Designing a minibinder against acyl carrier protein AcpXL

The target was acyl carrier protein AcpXL from Alphaproteobacteria.

Target sequence: MAASAAQVSGISLNDVVAEIATALVPFKKSDIEITATTDIARDLNMDSLAVMDLLMELEDKFDVSIPLNMVPEIATVGQLAQTVIDSKKGA

Starting binder sequence: SLSEEEREEERKKRVKYILDLMIDAAELLFEDEKPREKVIEFLKEQKELYEKVDPEELEKLMESFSELATKFKKILRKGLEERRRREEEAQ

Structure prediction before any mutation:
Amino acid sequence: MAASAAQVSGISLNDVVAEIATALVPFKKSDIEITATTDIARDLNMDSLAVMDLLMELEDKFDVSIPLNMVPEIATVGQLAQTVIDSKKGA
Amino acid sequence: SLSEEEREEERKKRVKYILDLMIDAAELLFEDEKPREKVIEFLKEQKELYEKVDPEELEKLMESFSELATKFKKILRKGLEERRRREEEAQ
Repeated sequence: MAASAAQVSGISLNDVVAEIATALVPFKKSDIEITATTDIARDLNMDSLAVMDLLMELEDKFDVSIPLNMVPEIATVGQLAQTVIDSKKGA
Repeated sequence: SLSEEEREEERKKRVKYILDLMIDAAELLFEDEKPREKVIEFLKEQKELYEKVDPEELEKLMESFSELATKFKKILRKGLEERRRREEEAQ
């Protein structure tokens, strides 16, 4: 099925960070700002299921597949966003 | 950069981390006791298997592990979609 090329070409690191930050709002411990440097495990109140749910939400939103073997390397929102970008390139 | 021996040990640590993540997520997701116990028992058996494998032999098993992780991710996705549907019906 023909997906619009414009929608694929419009995805930047900042766009992915913003989407992740929106998804993470329910897990904020306090009145912190969620940025690319936010550490997902340390700065947010997320359990293993919430982490998996977030990954799957991102896979659906950006039409990518994120291998679970990449998860141990992801500490920050920026690293997660980069993983999404890299997965879209087929890496 | 890491030596080959350090890469092999890191690979083993990552497999353990991912299996622990899967076990934790399964405990939180599955409400029915019998299916939950079966999934957890299976994952714990896999964890013991991979813990006992020499790091060099683990490399030979990484494709099988990746297939396991992929299948489990599909199971989690299905369960999370069902859980979200039930939560929407309860509102």

All structures and outcomes here were computed, and none has been tested experimentally.

Round 1 applied I18->V + E51->K + E88->A to the starting binder, the first baseline. I18, in binder helix 1, lay against target L68, N69 and P72, while the other two had no stable target contact. Incorporating the swaps was predicted to leave affinity about the same, and they were not kept. V18 retained target L68 and P72 but lost N69, suggesting that the full isoleucine was unnecessary.

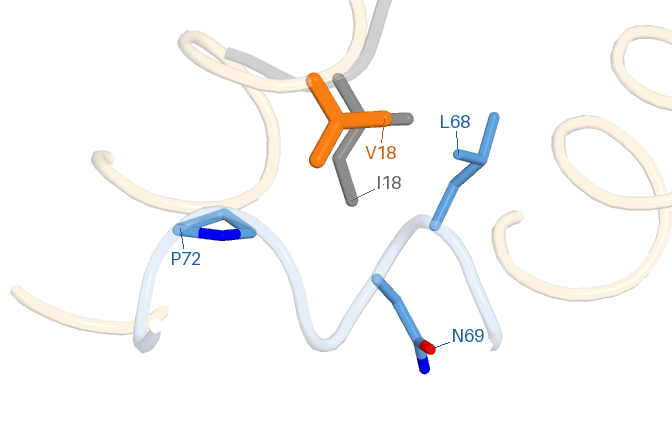
Binder I18->V beside target L68, N69 and P72, with the old side chain gray, the new one orange and target residues blue. The close-ups each come from a single predicted structure, whose polar contacts are dashed; the text counts only contacts that most of the models share.

Round 2 tried L21->V in helix 1, where the leucine rested against target S48 and M52. The mutant was classed as strongly affinity-reducing in the prediction and was dropped. It could not be placed reliably on the target. Valine is shorter and less suited to helices, so it may have failed to fill the space.

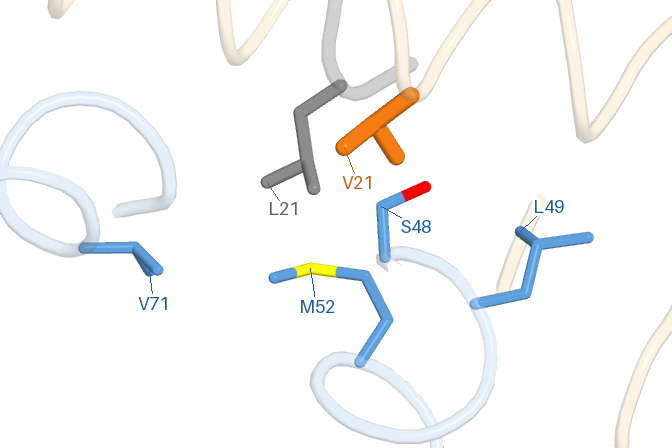
Binder L21->V with target S48, L49, M52 and V71.

Round 3 made R83->H in helix 3, at an arginine that only grazed target L49. With this swap applied, modelled binding was reduced, so the baseline stayed. H83 had no lasting target contact, and binder A25 lost touch with target L49. These small changes did not clearly explain the decline.

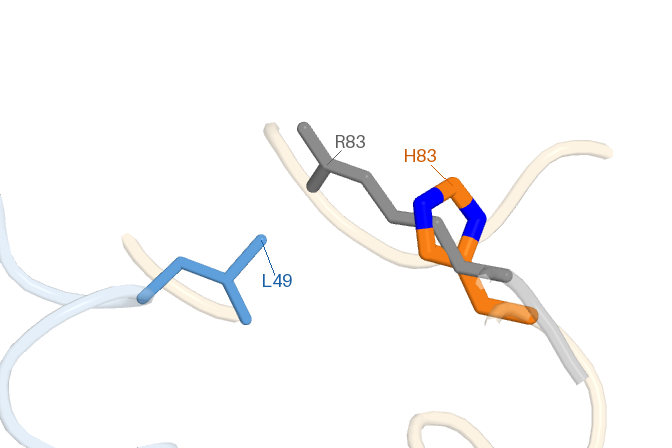
Binder R83->H with target L49.

Round 4 tested I18->A, at the isoleucine touching target L68, N69 and P72. Predicted binding improved, and this became the baseline. A18 touched only target L68, but binder R14 and F65 both gained contact with target N69. The small, helix-friendly alanine probably let its neighbors settle closer.

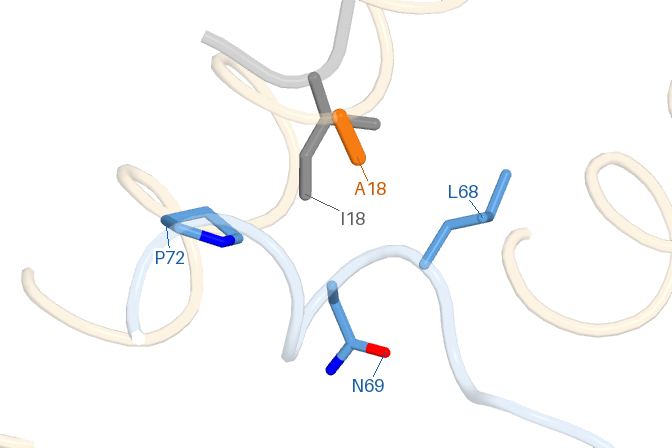
Binder I18->A with target L68, N69 and P72.

Round 5 introduced L21->F, where the leucine now met target S48, V51 and M52. With it included, the binder was expected to underperform the baseline, and it was set aside. The ring additionally reached target L68 and V71, but binder R14 lost target N69, A18 lost target L68, and D24 lost its hydrogen bond to target S48. The extra bulk may have propped helix 1 away from the surface.

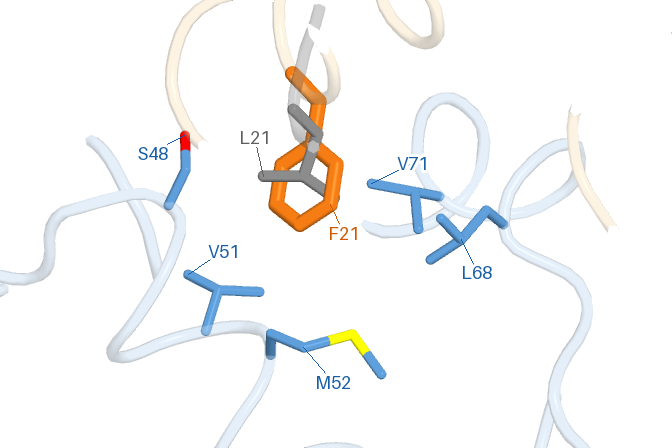
Binder L21->F with target S48, V51, M52, L68 and V71.

Round 6 examined L28->Y, at a helix 1 leucine lying against target D47 and L49. Incorporating it was predicted to reduce affinity sharply, and it was discarded. No dependable bound arrangement emerged. A large, rigid ring with a polar tip may have fitted poorly where leucine had covered the target's hydrophobic L49.

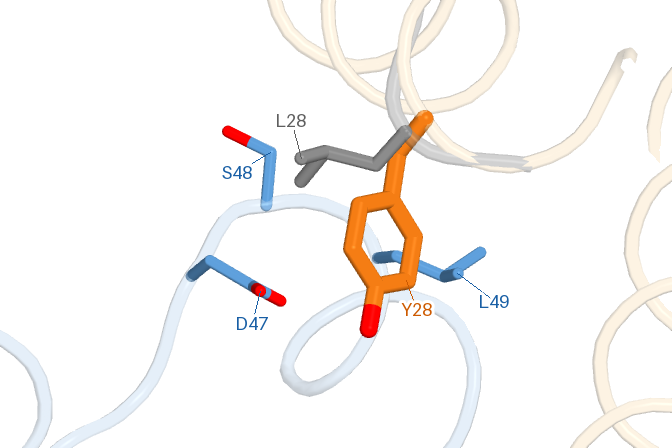
Binder L28->Y, overlaid on the earlier design's pose, with target D47, S48 and L49.

Round 7 combined L28->N + L29->M + F65->T. L28 touched target D47 and L49, L29 touched target L49, and F65, in helix 3, touched target L68 and N69. The mutant's computed classification was strongly affinity-reducing, so it was not kept. M29 held its contact, but N28 merely brushed target S48 and T65 lost the target. Binder K73 and L76 gained target M52 and L49, respectively. Replacing two hydrophobic groups with small polar ones probably outweighed those gains, though no swap could be blamed individually.

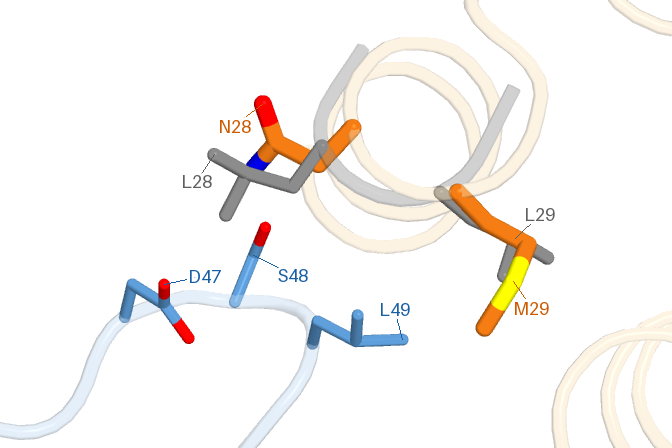
Binder L28->N + L29->M with target D47, S48 and L49.

Round 8 tried V15->F + L21->F + L29->Q in helix 1. V15 skimmed target N69, L21 met target S48, V51 and M52, and L29 met target L49. With these applied, predicted binding was greatly reduced, and the baseline stood. The binder's position became uncertain. L21->F alone had done less harm, so added bulk at 15 or a polar group at 29 probably contributed.

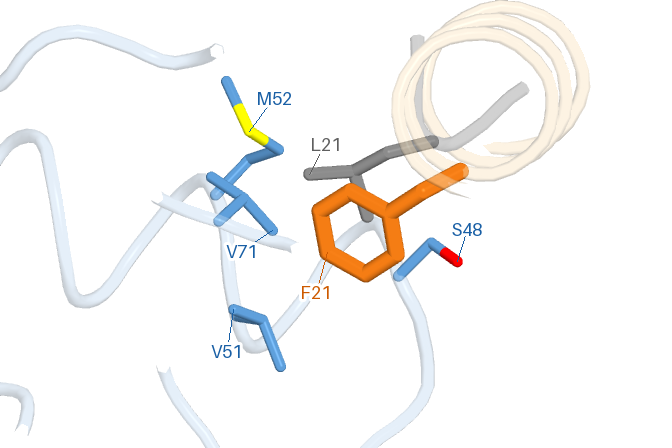
Binder L21->F with target S48, V51, M52 and V71.

Round 9 made K73->I in helix 3. The lysine lay along target M56, E59 and L68, formed a salt bridge with E59, and hydrogen-bonded to the target's I66 backbone. Modelled binding worsened greatly, and the swap was dropped. No trustworthy complex was obtained. Isoleucine has neither lysine's reach nor its charged amine, so both polar interactions were presumably lost.

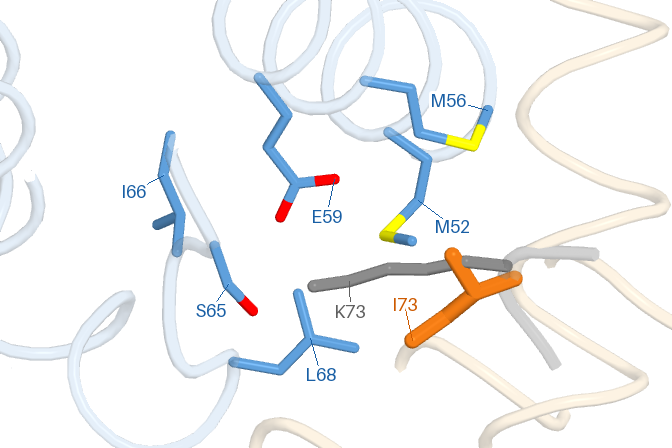
Binder K73->I, overlaid on the earlier design's pose, with target M52, M56, E59, S65, I66 and L68.

Round 10 tested A25->L, at a helix 1 alanine sitting against target S48 and L49. Carrying this swap, the binder was expected to fall far below the baseline, which was retained. Its placement on the target was unreliable. The helix probably approached too closely here to admit a leucine.

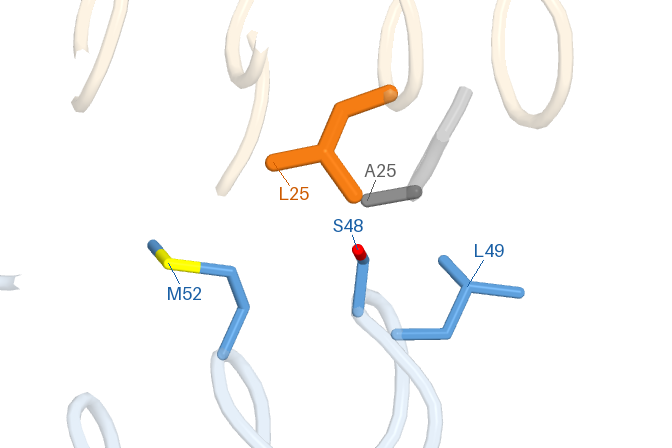
Binder A25->L with target S48, L49 and M52.

Round 11 brought together R14->G + F72->I + L80->I. R14, in helix 1, touched target N69 and formed a salt bridge with target E73. In helix 3, F72 met target M52, and L80 met target L49 and D53. Incorporating the swaps was predicted to change affinity little, and they were not adopted. I80 preserved both contacts, G14 only grazed target N69, and I72 lost the target. Binder M22 and A25 picked up target M52, while D24 lost its hydrogen bond to target S48 and A69 lost target L68. The repacking may have offset the losses, and the salt bridge seemed dispensable in this combination.

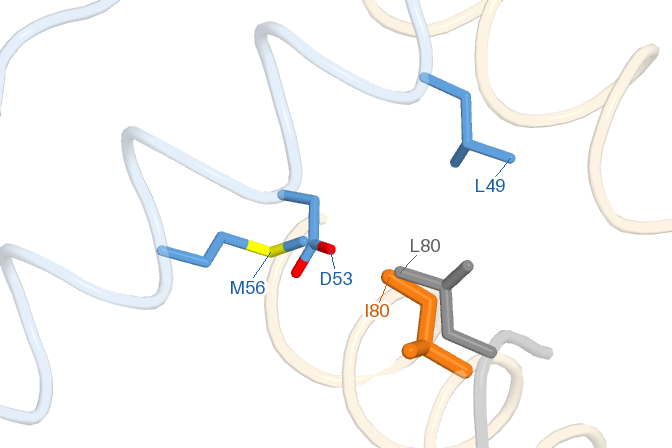
Binder L80->I with target L49, D53 and M56.

Round 12 tried F65->N, at the ring resting on target L68 and N69. The prediction classed this mutant as strongly affinity-reducing, and it was discarded. N65 made no persistent target contact, although binder R77 gained a hydrogen bond to the target's M56 backbone. As with threonine earlier, a small polar group apparently could not replace the ring's broad nonpolar surface.

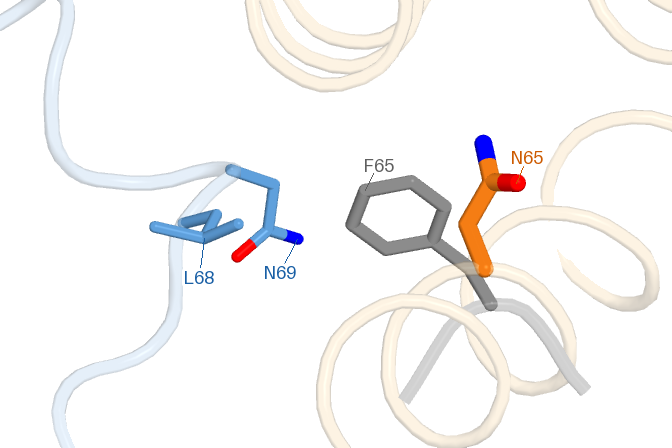
Binder F65->N with target L68 and N69.

Round 13 introduced A69->Q in helix 3, where the alanine touched target L68. With it applied, computed binding was enhanced, and the variant became the baseline. Q69 kept that contact and added hydrogen bonds to the target's L68 backbone and to target N69. Binder A18 also reached target N69. Glutamine seemed to have the right length to bring an amide to these polar partners.

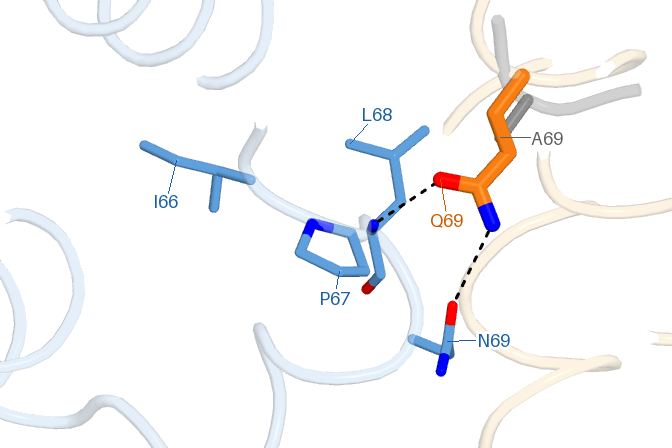
Binder A69->Q with target I66, P67, L68 and N69.

Round 14 made Q69->Y, replacing the glutamine bonded to target L68 and N69. Predicted binding worsened, so glutamine stayed. Y69 lay against target M52 and L68, and binder M22 gained target M52, but both of the amide's hydrogen bonds vanished. Binder F65 also lost target N69, and K73 lost its packing against target E59 and its bond to the I66 backbone. The ring likely disturbed a polar network worth more than the added packing.

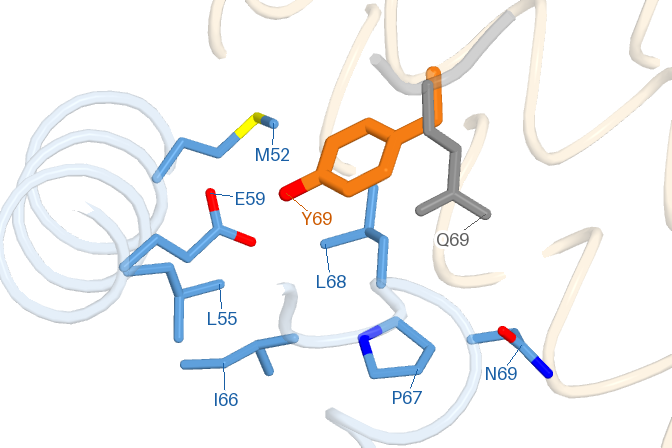
Binder Q69->Y with target M52, L55, E59, I66, P67, L68 and N69.

Round 15 tested R83->E, at the arginine just brushing target L49. With it included, the binder was expected to track the baseline closely, and the swap was not kept. E83 made no stable target contact. The arginine's charge and slight contact thus appeared unnecessary, leaving the earlier histidine result unexplained.

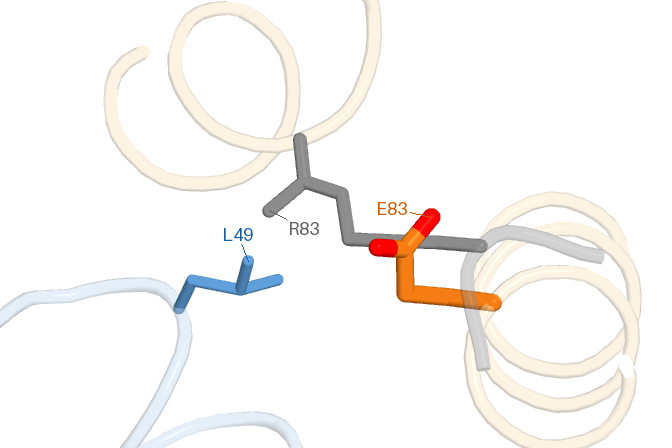
Binder R83->E with target L49.

Round 16 combined A18->K + L28->I + K73->E. A18 touched target L68 and N69, and L28 touched target D47 and L49. K73 lay along target M52, M56, E59 and L68, with its salt bridge to E59 and bond to the I66 backbone. Incorporating these was predicted to cut affinity severely, and all were dropped. No reliable binding position was found. Glutamate at 73 may have repelled target E59, and lysine may have crowded position 18, but the effects could not be separated.

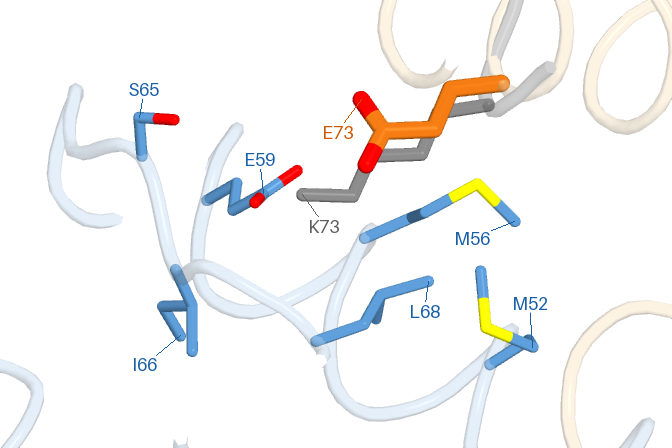
Binder K73->E, overlaid on the earlier design's pose, with target M52, M56, E59, S65, I66 and L68.

Round 17 applied K16->I + Y17->F + P35->L. Y17, in helix 1, rested on target V71 and P72, while neighboring K16 and helix 2's P35 had no regular target contact. The mutant was classed as affinity-enhancing in the prediction and became the baseline. F17 kept both contacts, I16 and L35 stayed off the target, and binder R14 gained target P72. Losing the hydroxyl may have suited this nonpolar patch, or replacing proline may have steadied helix 2, but no swap was tested alone.

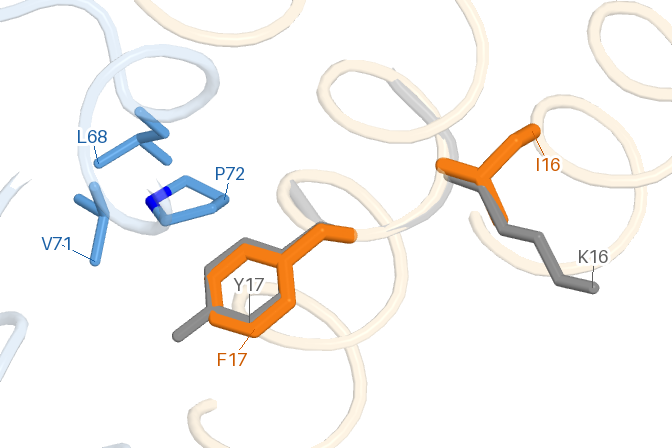
Binder Y17->F + K16->I with target L68, V71 and P72.

Round 18 tried R14->L + A25->D + F65->P. R14 touched target N69, P72 and E73, forming a salt bridge with E73. A25 met target L49 and M52, and F65 met target N69. With these applied, modelled binding was greatly reduced, and the baseline remained. The complex could not be modelled with confidence. Aspartate would press a charge against hydrophobic residues, and proline would remove the ring and strain helix 3, so either could have contributed.

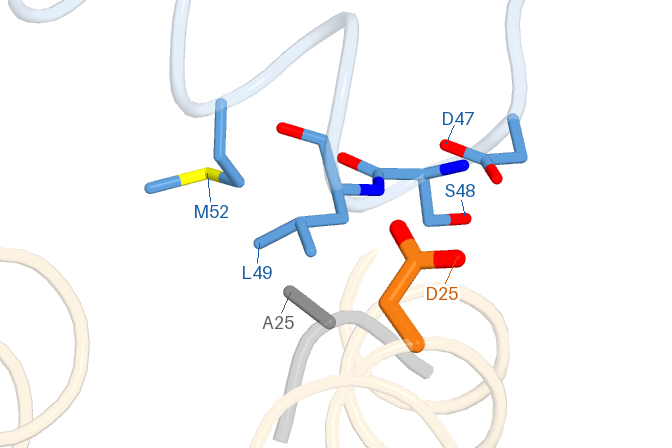
Binder A25->D, overlaid on the earlier design's pose, with target D47, S48, L49 and M52.

Round 19 made L80->A, at the helix 3 leucine touching target L49 and D53. Predicted binding worsened, and leucine was retained. A80 no longer reached the target. Binder L21 gained target L68, but A25 lost target L49 and L28 lost target D47. Since isoleucine had been tolerated here in combination, hydrophobic bulk seemed to matter more than exact shape.

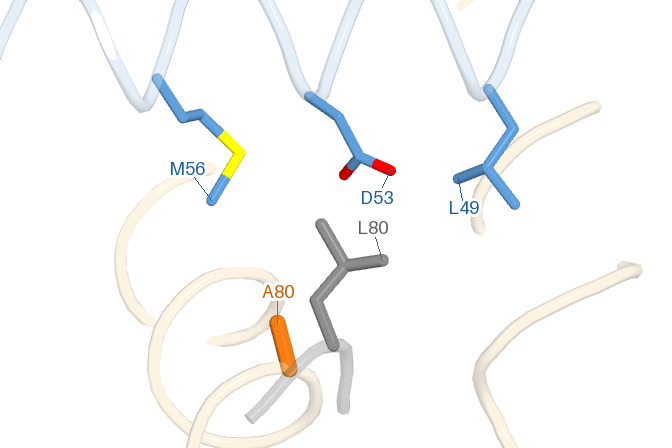
Binder L80->A with target L49, D53 and M56.

The best design was the round 17 baseline, carrying K16->I + Y17->F + I18->A + P35->L + A69->Q. It was predicted to bind far better than the start, with a confidently modelled interface.

Final binder sequence: SLSEEEREEERKKRVIFALDLMIDAAELLFEDEKLREKVIEFLKEQKELYEKVDPEELEKLMESFSELQTKFKKILRKGLEERRRREEEAQ

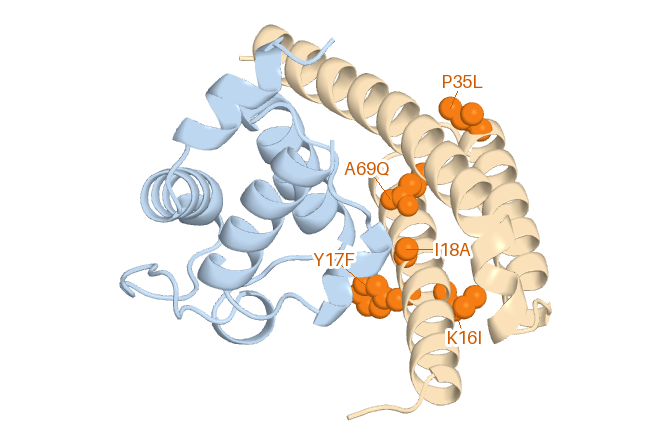
The whole final complex, with the target pale blue, the binder pale orange and side chains that differ from the start as orange spheres.

Overall, the predictions favored closely fitted nonpolar side chains from binder helices 1 and 3 over target L49, M52 and L68. In the binder, that meant leucine at 21 and 28, alanine at 18 and 25, phenylalanine at 65, and a leucine-sized group at 80. F17, L29, F72 and L76 added nonpolar contacts, though none was tested alone. The favored polar groups were Q69, bonding to target N69 and the L68 backbone, and K73, engaging target E59 and the I66 backbone. Binder D24 bonded to target S48 and R77 paired with target E59 and D60, but neither was varied.

The predictions argued against more bulk at binder 21, 25 or 28, shrinking 21 or 80, small polar groups at 65, tyrosine at 69, and giving up the lysine at 73. They favored additions that left neighboring contacts intact over larger side chains that gained contacts at their neighbors' expense.